# Tuning a minibinder against the Obg domain

The target is the Obg domain of the GTPase Obg from Psychrobacter sp.: MRFIDEAIVTVKAGDGGNGIVSFRREKYVPRGGPDGGDGGKGGDVFVVADDNTNTLVDYRYTRRYDAGRGENGHSKNCSGKGADNIYLRVPIGTTIVNNETGEVIGDLTEIGQELLIAKGGDGGLGNTHFKSSTNQAPRKATSGFEGELKELKFELKVV

The starting design is a 64-residue minibinder: PSLEEKIKELRKRGIDVKQVVKNGKEFLILELREDPDKMKVVPVDKMLEDPNMVKKVVKQLHSQ

In silico complex, binder last:
């Protein structure tokens, strides 16, 4: 006789950091050129198969996992730091399903197997990307892109 | 349609298009020619995935 251990989990990948507007400060130059850096990437969310995990019980108690946001850009064309990824440990034999669409995202069948389940948002562009012949000192940058938000079902068949 | 075809359509509709690469990923910077302060950045993969993205971008740029 077989039964299924399952949990519904909300995962939020991190948003990208913003690009910034910044200008170089140079002696005797009234308006320095743009030097605003790009935002960093938001963190991805993975599941990873782990042989020290036998049930999905922890996911019935903690049902929301958020990866970190990427850092905003810095002056001197310095990009913001990307956020760390997060890894949700599941037993071998776990299937990941998008609970909203019914799509099977993947199966975890081997120790250490990783499956990307929510993609972090790309960082925004700093003002250095918007320089043109008609705008040598652009005052525009873009926000980071949103990370994915998904409601997932983790399913484990128990022998 | 191809990315090149989508870029041609954007330019035909009065949108200046610049490609940039960041961390091995491609983006389009899209600026309304008549008002470059009206702009949007779209990842190339999103441009290719959504068949209606050109129309959405044109509408969004004009409504800013």
């Amino acid at each position: 006789m077989r039964f299924i251990d399952e949990a519904i989990v909300t995962v939020k990948a991190g948003d990208g950091g913003n690009g910034i507007v910044s200008f170089r400060r140079e002696k005797y130059v009234p308006r320095g050129g743009p030097d605003g850096g790009d935002g960093g990437k938001g963190g991805d969310v993975f599941v990873v198969a782990d042989d020290n995990t036998n049930t999905l019980v922890d996911y019935r108690y903690t049902r929301r996992y958020d990866a970190g946001r990427g850092e905003n850009g810095h002056s001197k064309n310095c990009s913001g730091k990307g956020a760390d990824n997060i890894y949700l440990r599941v037993p071998i034999g776990t299937t990941i399903v998008n609970n909203e669409t019914g799509e099977v995202i993947g199966d975890l069948t081997e120790i250490g197997q990783e499956l990307l389940i929510a993609k972090g948002g790309d960082g925004g562009l700093g003002n250095t990307h918007f320089k043109s012949s008609t705008n040598q000192a652009p005052r525009k940058a873009t926000s980071g892109f949103e990370g994915e938000l998904k409601e997932l079902k983790f399913e484990l068949k128990v022998v | 349609p191809s990315l090149e075809e989508k870029i041609k359509e954007l330019r035909k509709r009065g949108i200046d298009v610049k490609q940039v690469v960041k961390n091995g990923k491609e983006f389009l910077i899209l600026e309304l020619r008549e008002d470059p302060d009206k702009m949007k950045v779209v990842p190339v993969d999103k441009m290719l995935e959504d068949p209606n993205m050109v129309k959405k971008v044109v509408k969004q740029l004009h409504s800013q």

The site consists mostly of loops, with His129 and Phe130 in a helix. The target offers nonpolar surface at Leu125, Phe130 and Phe145, along with charges at Asp38, Lys119, Asp122 and Lys140. The binder meets it mainly through three strands: the first makes hydrogen bonds to the target's backbone, while the second and third do most of the packing.

All structures and binding effects described here are predictions, with no measurements behind them. Each round makes substitutions in the working design, the best one so far, and is judged against it.

## Round 1: M39F

With M39F, predicted affinity increases. On the binder's third strand, Phe39 lies against the same target residues as the methionine did: Phe130, Lys140 and Thr142. Since the partners are unchanged, the likely explanation is that a broad, rigid ring fills this patch better than a flexible chain. M39F enters the working design.

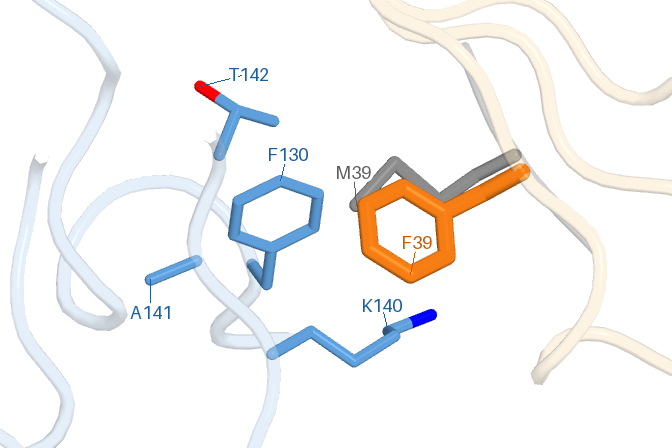
M39F, with the old side chain in gray, the new one in orange, and target Phe130, Lys140, Ala141 and Thr142 in blue. Dashes in these pictures mark polar contacts in a single prediction; only those that persist from model to model count as bonds in the text.

## Round 2: F27I/D37E

F27I/D37E underperforms badly in silico and is discarded. Binder Phe27, on the second strand, normally rests against target Asp122 and Phe145, while the binder's loop residue Asp37 only grazes target Lys140. The variant cannot be placed reliably on the target. Losing the ring seems the likelier cause, though the two substitutions are not tested separately.

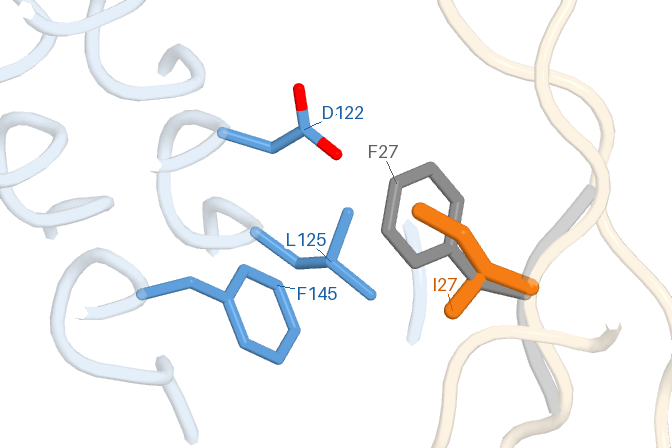
F27I beside target Asp122, Leu125 and Phe145.

## Round 3: K22N/N52D

The predicted effect of K22N/N52D is positive, and both are kept. On the binder's first strand, Lys22 forms a salt bridge with target Asp38 and hydrogen bonds to the backbone of Gly39, Gly123 and Gly124. The shorter Asn22 instead nestles against target Asp38 and Leu125. Binder position 52, in the third helix, has no lasting contact either way. A compact residue may suit position 22, but the gain belongs to the pair.

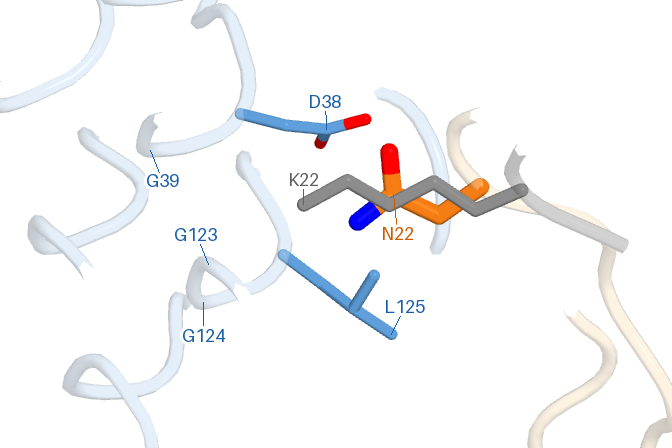
K22N among target Asp38, Gly39, Gly123, Gly124 and Leu125.

## Round 4: K8R/V21E

K8R/V21E outperforms the working design in silico and replaces it. Binder position 8, in the first helix, makes no persistent contact as lysine or arginine. On the first strand, Val21 brushes target His129, and Glu21 brushes both His129 and Asp38. These faint contacts do not explain the improvement.

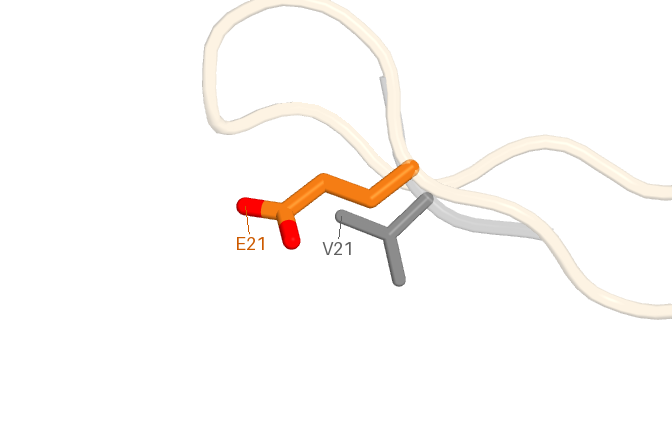
V21E, with no target residue near enough to be drawn.

## Round 5: F27K/F39S

Predicted affinity decreases sharply with F27K/F39S, so neither is kept. The binder gives up the ring that meets target Asp122 and Phe145 and the ring that covers Phe130, Lys140 and Thr142, and no dependable bound structure emerges. A charged lysine and a small, polar serine are probably poor replacements for that packing.

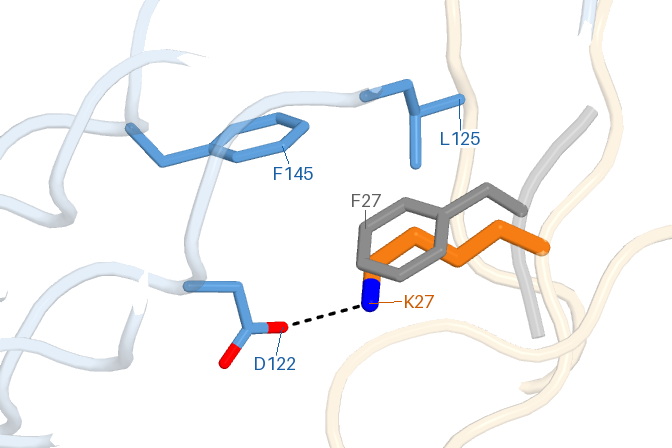
F27K near target Asp122, Leu125 and Phe145.

## Round 6: N23Q

N23Q leaves predicted affinity about the same. Asn23, in a binder loop, makes only glancing contact with target Lys41. The longer glutamine also skims target Gly39, Gly40, Ser79 and Gly80, but engages none of them firmly, which may be why the extra reach adds nothing. The working design retains Asn23.

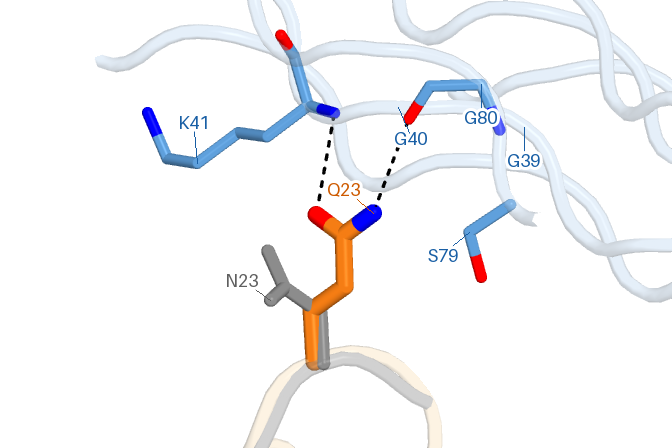
N23Q alongside target Gly39, Gly40, Lys41, Ser79 and Gly80.

## Round 7: N22R/F39S

N22R/F39S has a strongly negative predicted effect and is dropped. In the working design, Asn22 sits against target Asp38 and Leu125 and hydrogen bonds to the Gly123 backbone, while binder Phe39 covers the patch around target Phe130. The variant has no trustworthy binding geometry. Both designs containing Ser39 have now fared poorly, although each carries another substitution that could contribute.

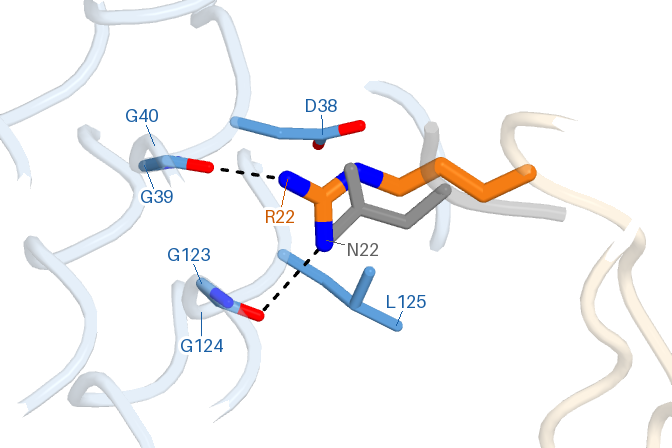
N22R with target Asp38, Gly123, Leu125 and neighboring glycines.

## Round 8: F27L/E31L

F27L/E31L underperforms by a wide margin in silico, and the working design stands. Both positions lie on the binder's second strand. Leu27 remains hydrophobic but lacks the ring that meets target Phe145, and Leu31 cannot reproduce the salt bridge from Glu31 to target Lys140. Either loss could matter, and the modelled complex is too uncertain to show new contacts.

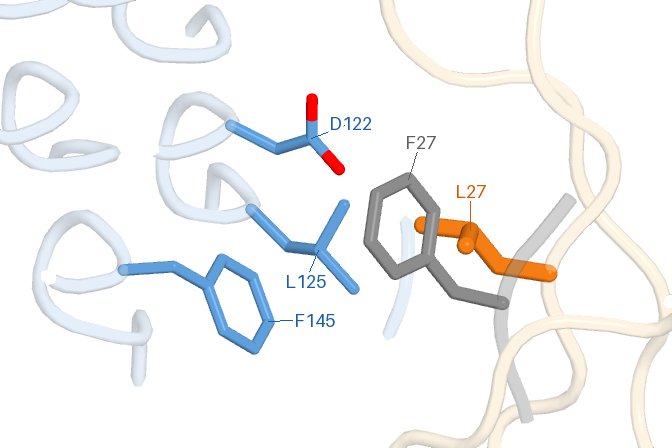
F27L next to target Asp122, Leu125 and Phe145.

## Round 9: F27Y

With F27Y alone, predicted affinity decreases steeply. Binder Tyr27 keeps the packing against target Asp122 and Phe145, reaches Leu125 and adds a hydrogen bond to Asp122. Elsewhere, however, binder Phe39 loses contact with target Thr142. Accommodating the hydroxyl may shift the binder's sheet at a cost that the new hydrogen bond cannot repay. Phe27 stays.

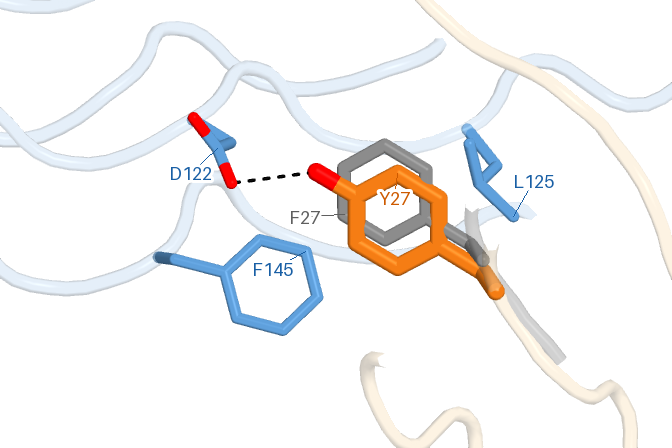
F27Y with target Asp122, Leu125 and Phe145.

## Round 10: E31K

The predicted effect of E31K is strongly negative. Binder Glu31 forms a salt bridge with target Lys140, whereas Lys31 puts a positive charge beside that same lysine. Target Lys140 pairs with binder Asp37 instead, but this apparently does not compensate for turning attraction into repulsion. The working design keeps Glu31.

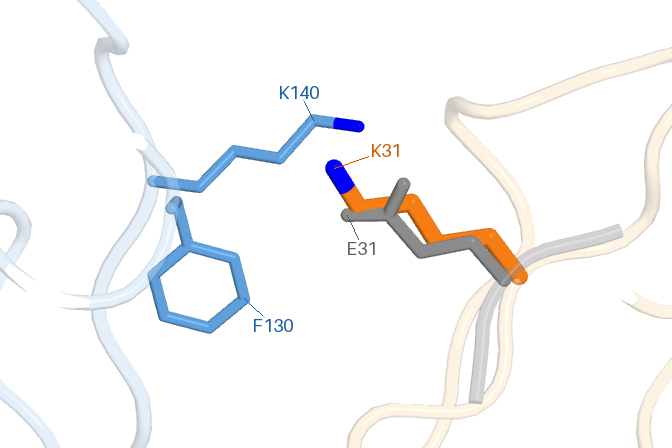
E31K beside target Phe130 and Lys140.

## Round 11: N22S/V41A

Predicted affinity increases greatly with N22S/V41A, and both are carried forward. Binder Ser22 trades the asparagine's contacts with target Asp38, Gly123 and Leu125 for a hydrogen bond to Asp38. On the third strand, Ala41 touches target Leu125 and Thr142, as valine did.

Other positions gain too: binder Asn23 now hydrogen bonds to target Ser79 and the Gly39 backbone, and binder Phe27 reaches target Leu125. Smaller side chains may let the binder settle closer, though neither substitution can be credited alone.

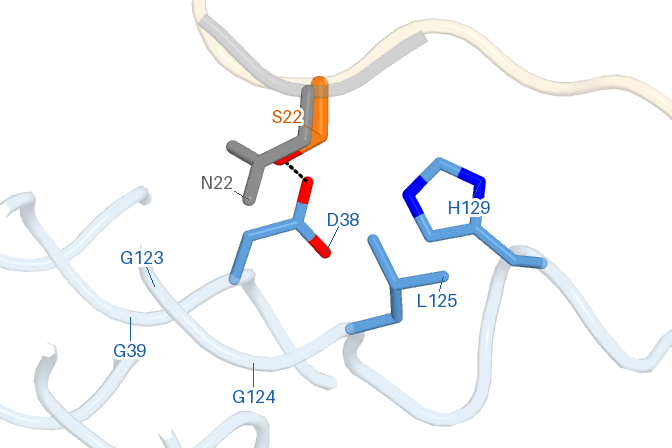
N22S among target Asp38, Leu125, His129 and nearby glycines.

## Round 12: D45L

D45L is roughly neutral in silico and is not adopted. Asp45, in the binder's second helix, forms a salt bridge with target Lys119 in the starting design, but by now the two hardly meet. Leu45 finds no stable partner, so there seems to be little to lose or gain in this exchange.

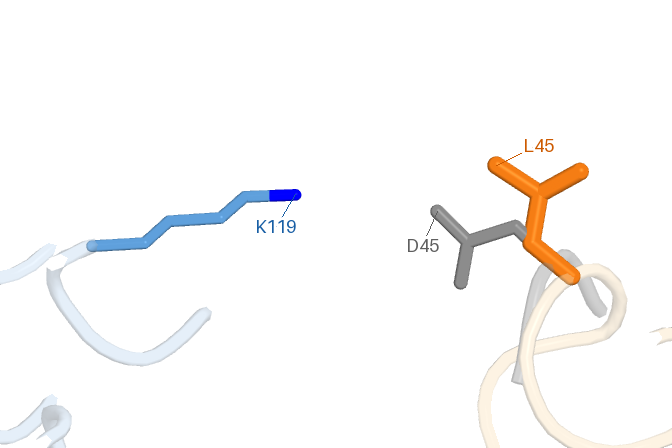
D45L and target Lys119.

## Round 13: N23H/F39Y

Predicted affinity is essentially unchanged by N23H/F39Y, and the working design stays as it is. Binder His23 preserves the hydrogen bond to target Ser79 but loses the one to Gly39. Binder Tyr39 retains the packing against target Phe130, Lys140 and Thr142 and adds a hydrogen bond to the Ala141 backbone. The substitutions may each be neutral, or they may offset one another.

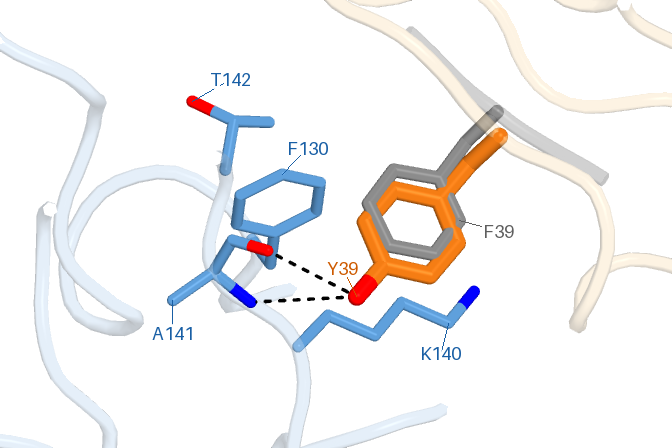
F39Y with target Phe130, Lys140, Ala141 and Thr142.

## Round 14: S22Y

S22Y underperforms heavily in silico. Binder Tyr22 replaces the serine's hydrogen bond to target Asp38 with packing against Asp38, Leu125 and His129 and a hydrogen bond to the Gly123 backbone. Meanwhile, binder Val20 leaves target His129, and binder Asn23 loses its bonds to target Gly39 and Ser79. The bulky ring probably holds its neighbors away from the surface. Ser22 is retained.

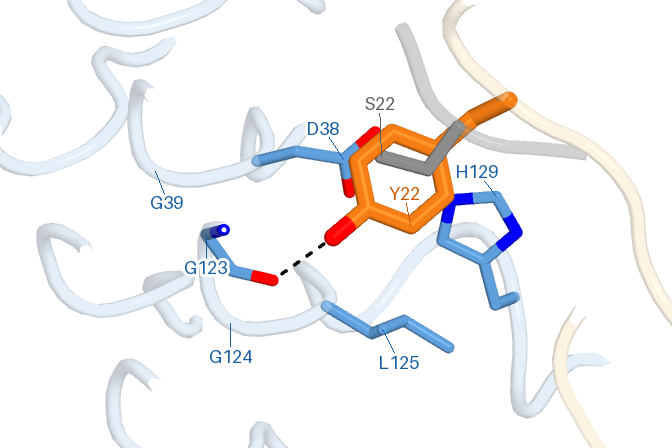
S22Y near target Asp38, Gly123, Leu125 and His129.

## Round 15: N23R/A41V

For N23R/A41V the predicted effect is negative, and the pair is set aside. Binder Arg23 leans on target Ser79 and bonds to the Gly80 backbone, giving up the asparagine's hydrogen bonds to Gly39 and Ser79. Binder Val41 meets target Leu125 and Thr142 as alanine does, but binder Phe39 slips off Thr142. The altered loop bonds, the added bulk or both could be responsible.

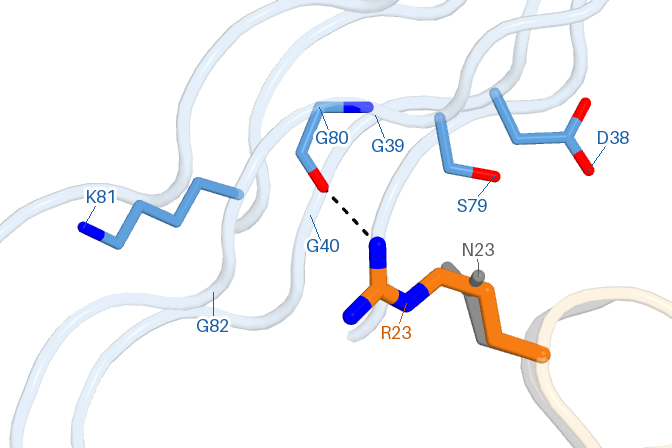
N23R beside target Asp38 to Gly40 and Ser79 to Gly82.

## Round 16: V20Y/D37Y

V20Y/D37Y brings a large decrease in predicted affinity and is rejected. Beforehand, Val20 on the binder's first strand rests against target His129, and binder Asp37 lightly touches target Lys140. With the tyrosines in place, the binder's position on the target becomes uncertain. Crowding is plausible, but there are no reliable contacts to confirm it.

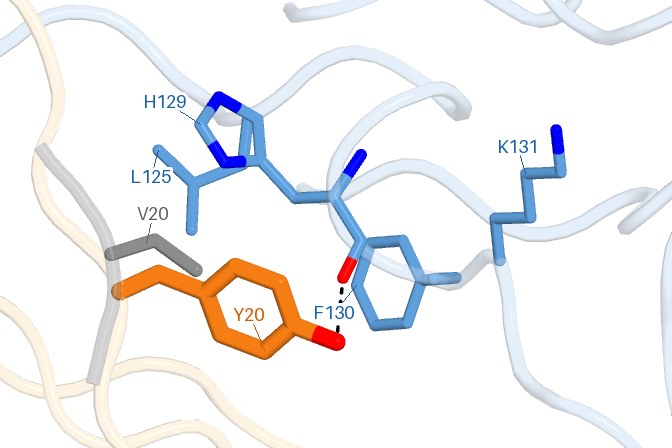
V20Y with target Leu125, His129, Phe130 and Lys131.

## Round 17: F39V

F39V has a large negative predicted effect. Binder Val39 still meets target Phe130 and Lys140 but no longer reaches Thr142, and binder Lys18 loses its hydrogen bond to the backbone of target Lys131. Hydrophobic character alone appears insufficient here without the reach of a ring. Phe39 remains.

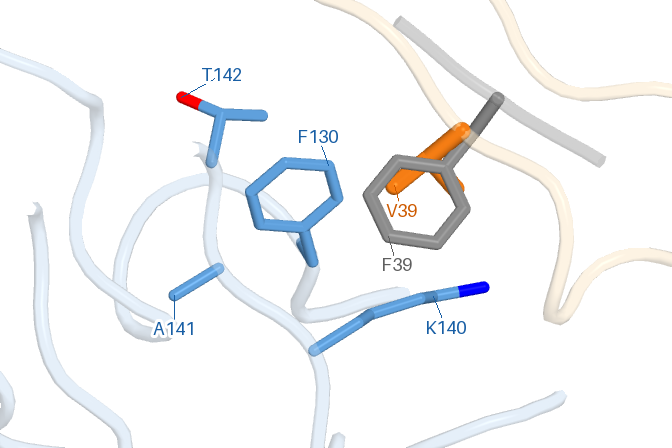
F39V near target Phe130, Lys140, Ala141 and Thr142.

## Round 18: V20S/F39M

In silico, V20S/F39M underperforms severely, and neither is kept. Binder Ser20 stays against target His129 and adds a hydrogen bond to it. Binder Met39 holds on to target Phe130 and Lys140 but contacts Ala141 in place of Thr142. The result agrees with the preference for phenylalanine in round 1, although losing the nonpolar valine may also contribute.

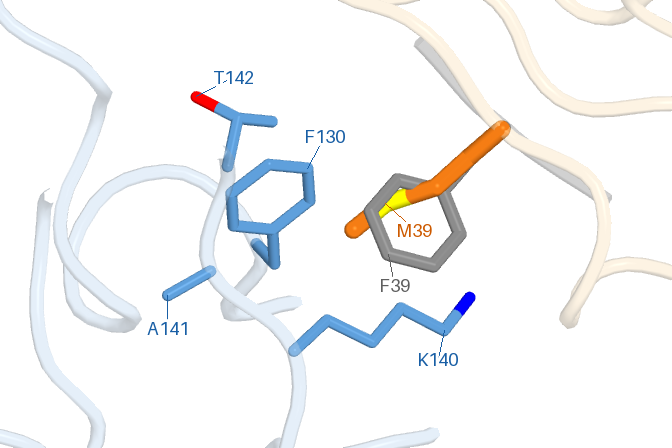
F39M alongside target Phe130, Lys140, Ala141 and Thr142.

## The final design

The best design is the one from round 11: PSLEEKIRELRKRGIDVKQVESNGKEFLILELREDPDKFKAVPVDKMLEDPDMVKKVVKQLHSQ

Relative to the start, it carries K8R/V21E/K22S/M39F/V41A/N52D. Its predicted affinity is far higher, and its interface is modelled with confidence.

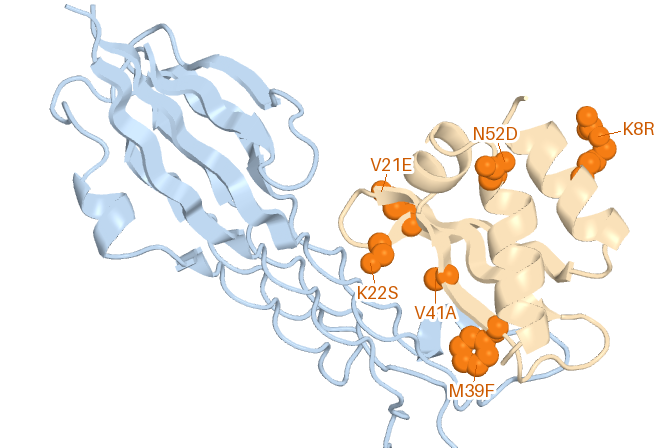
The final complex, with the target in pale blue, the binder in pale orange and side chains that differ from the start as orange spheres.

## What this target wants from a binder

The predictions favor a nonpolar center built on binder positions 27 and 39. Position 27 does best as phenylalanine, against target Asp122, Leu125 and Phe145. Position 39 favors an aromatic ring spanning target Phe130, Lys140 and Thr142, with tyrosine apparently tolerated. Binder Val20, Ile29, Ala41 and Pro43 complete the packing.

Around that center, the favored designs have a small polar residue at binder position 22, ideally serine bonded to target Asp38, together with alanine at 41. They pair binder Asn23 with target Gly39 and Ser79, and an acid at binder position 31 with target Lys140. Binder Lys18 bonds to the target backbone at His129 and Lys131, binder Lys25 pairs with target Asp122, and the backbone of binder Pro36 bonds to target Lys140, though these positions are never varied.

On the binder, the predictions argue against replacing Phe27, even with tyrosine, and against removing the ring at 39, adding bulk at 22 or placing a positive charge at 31. They also discourage gaining a local contact at the expense of packing and hydrogen bonds elsewhere in the interface.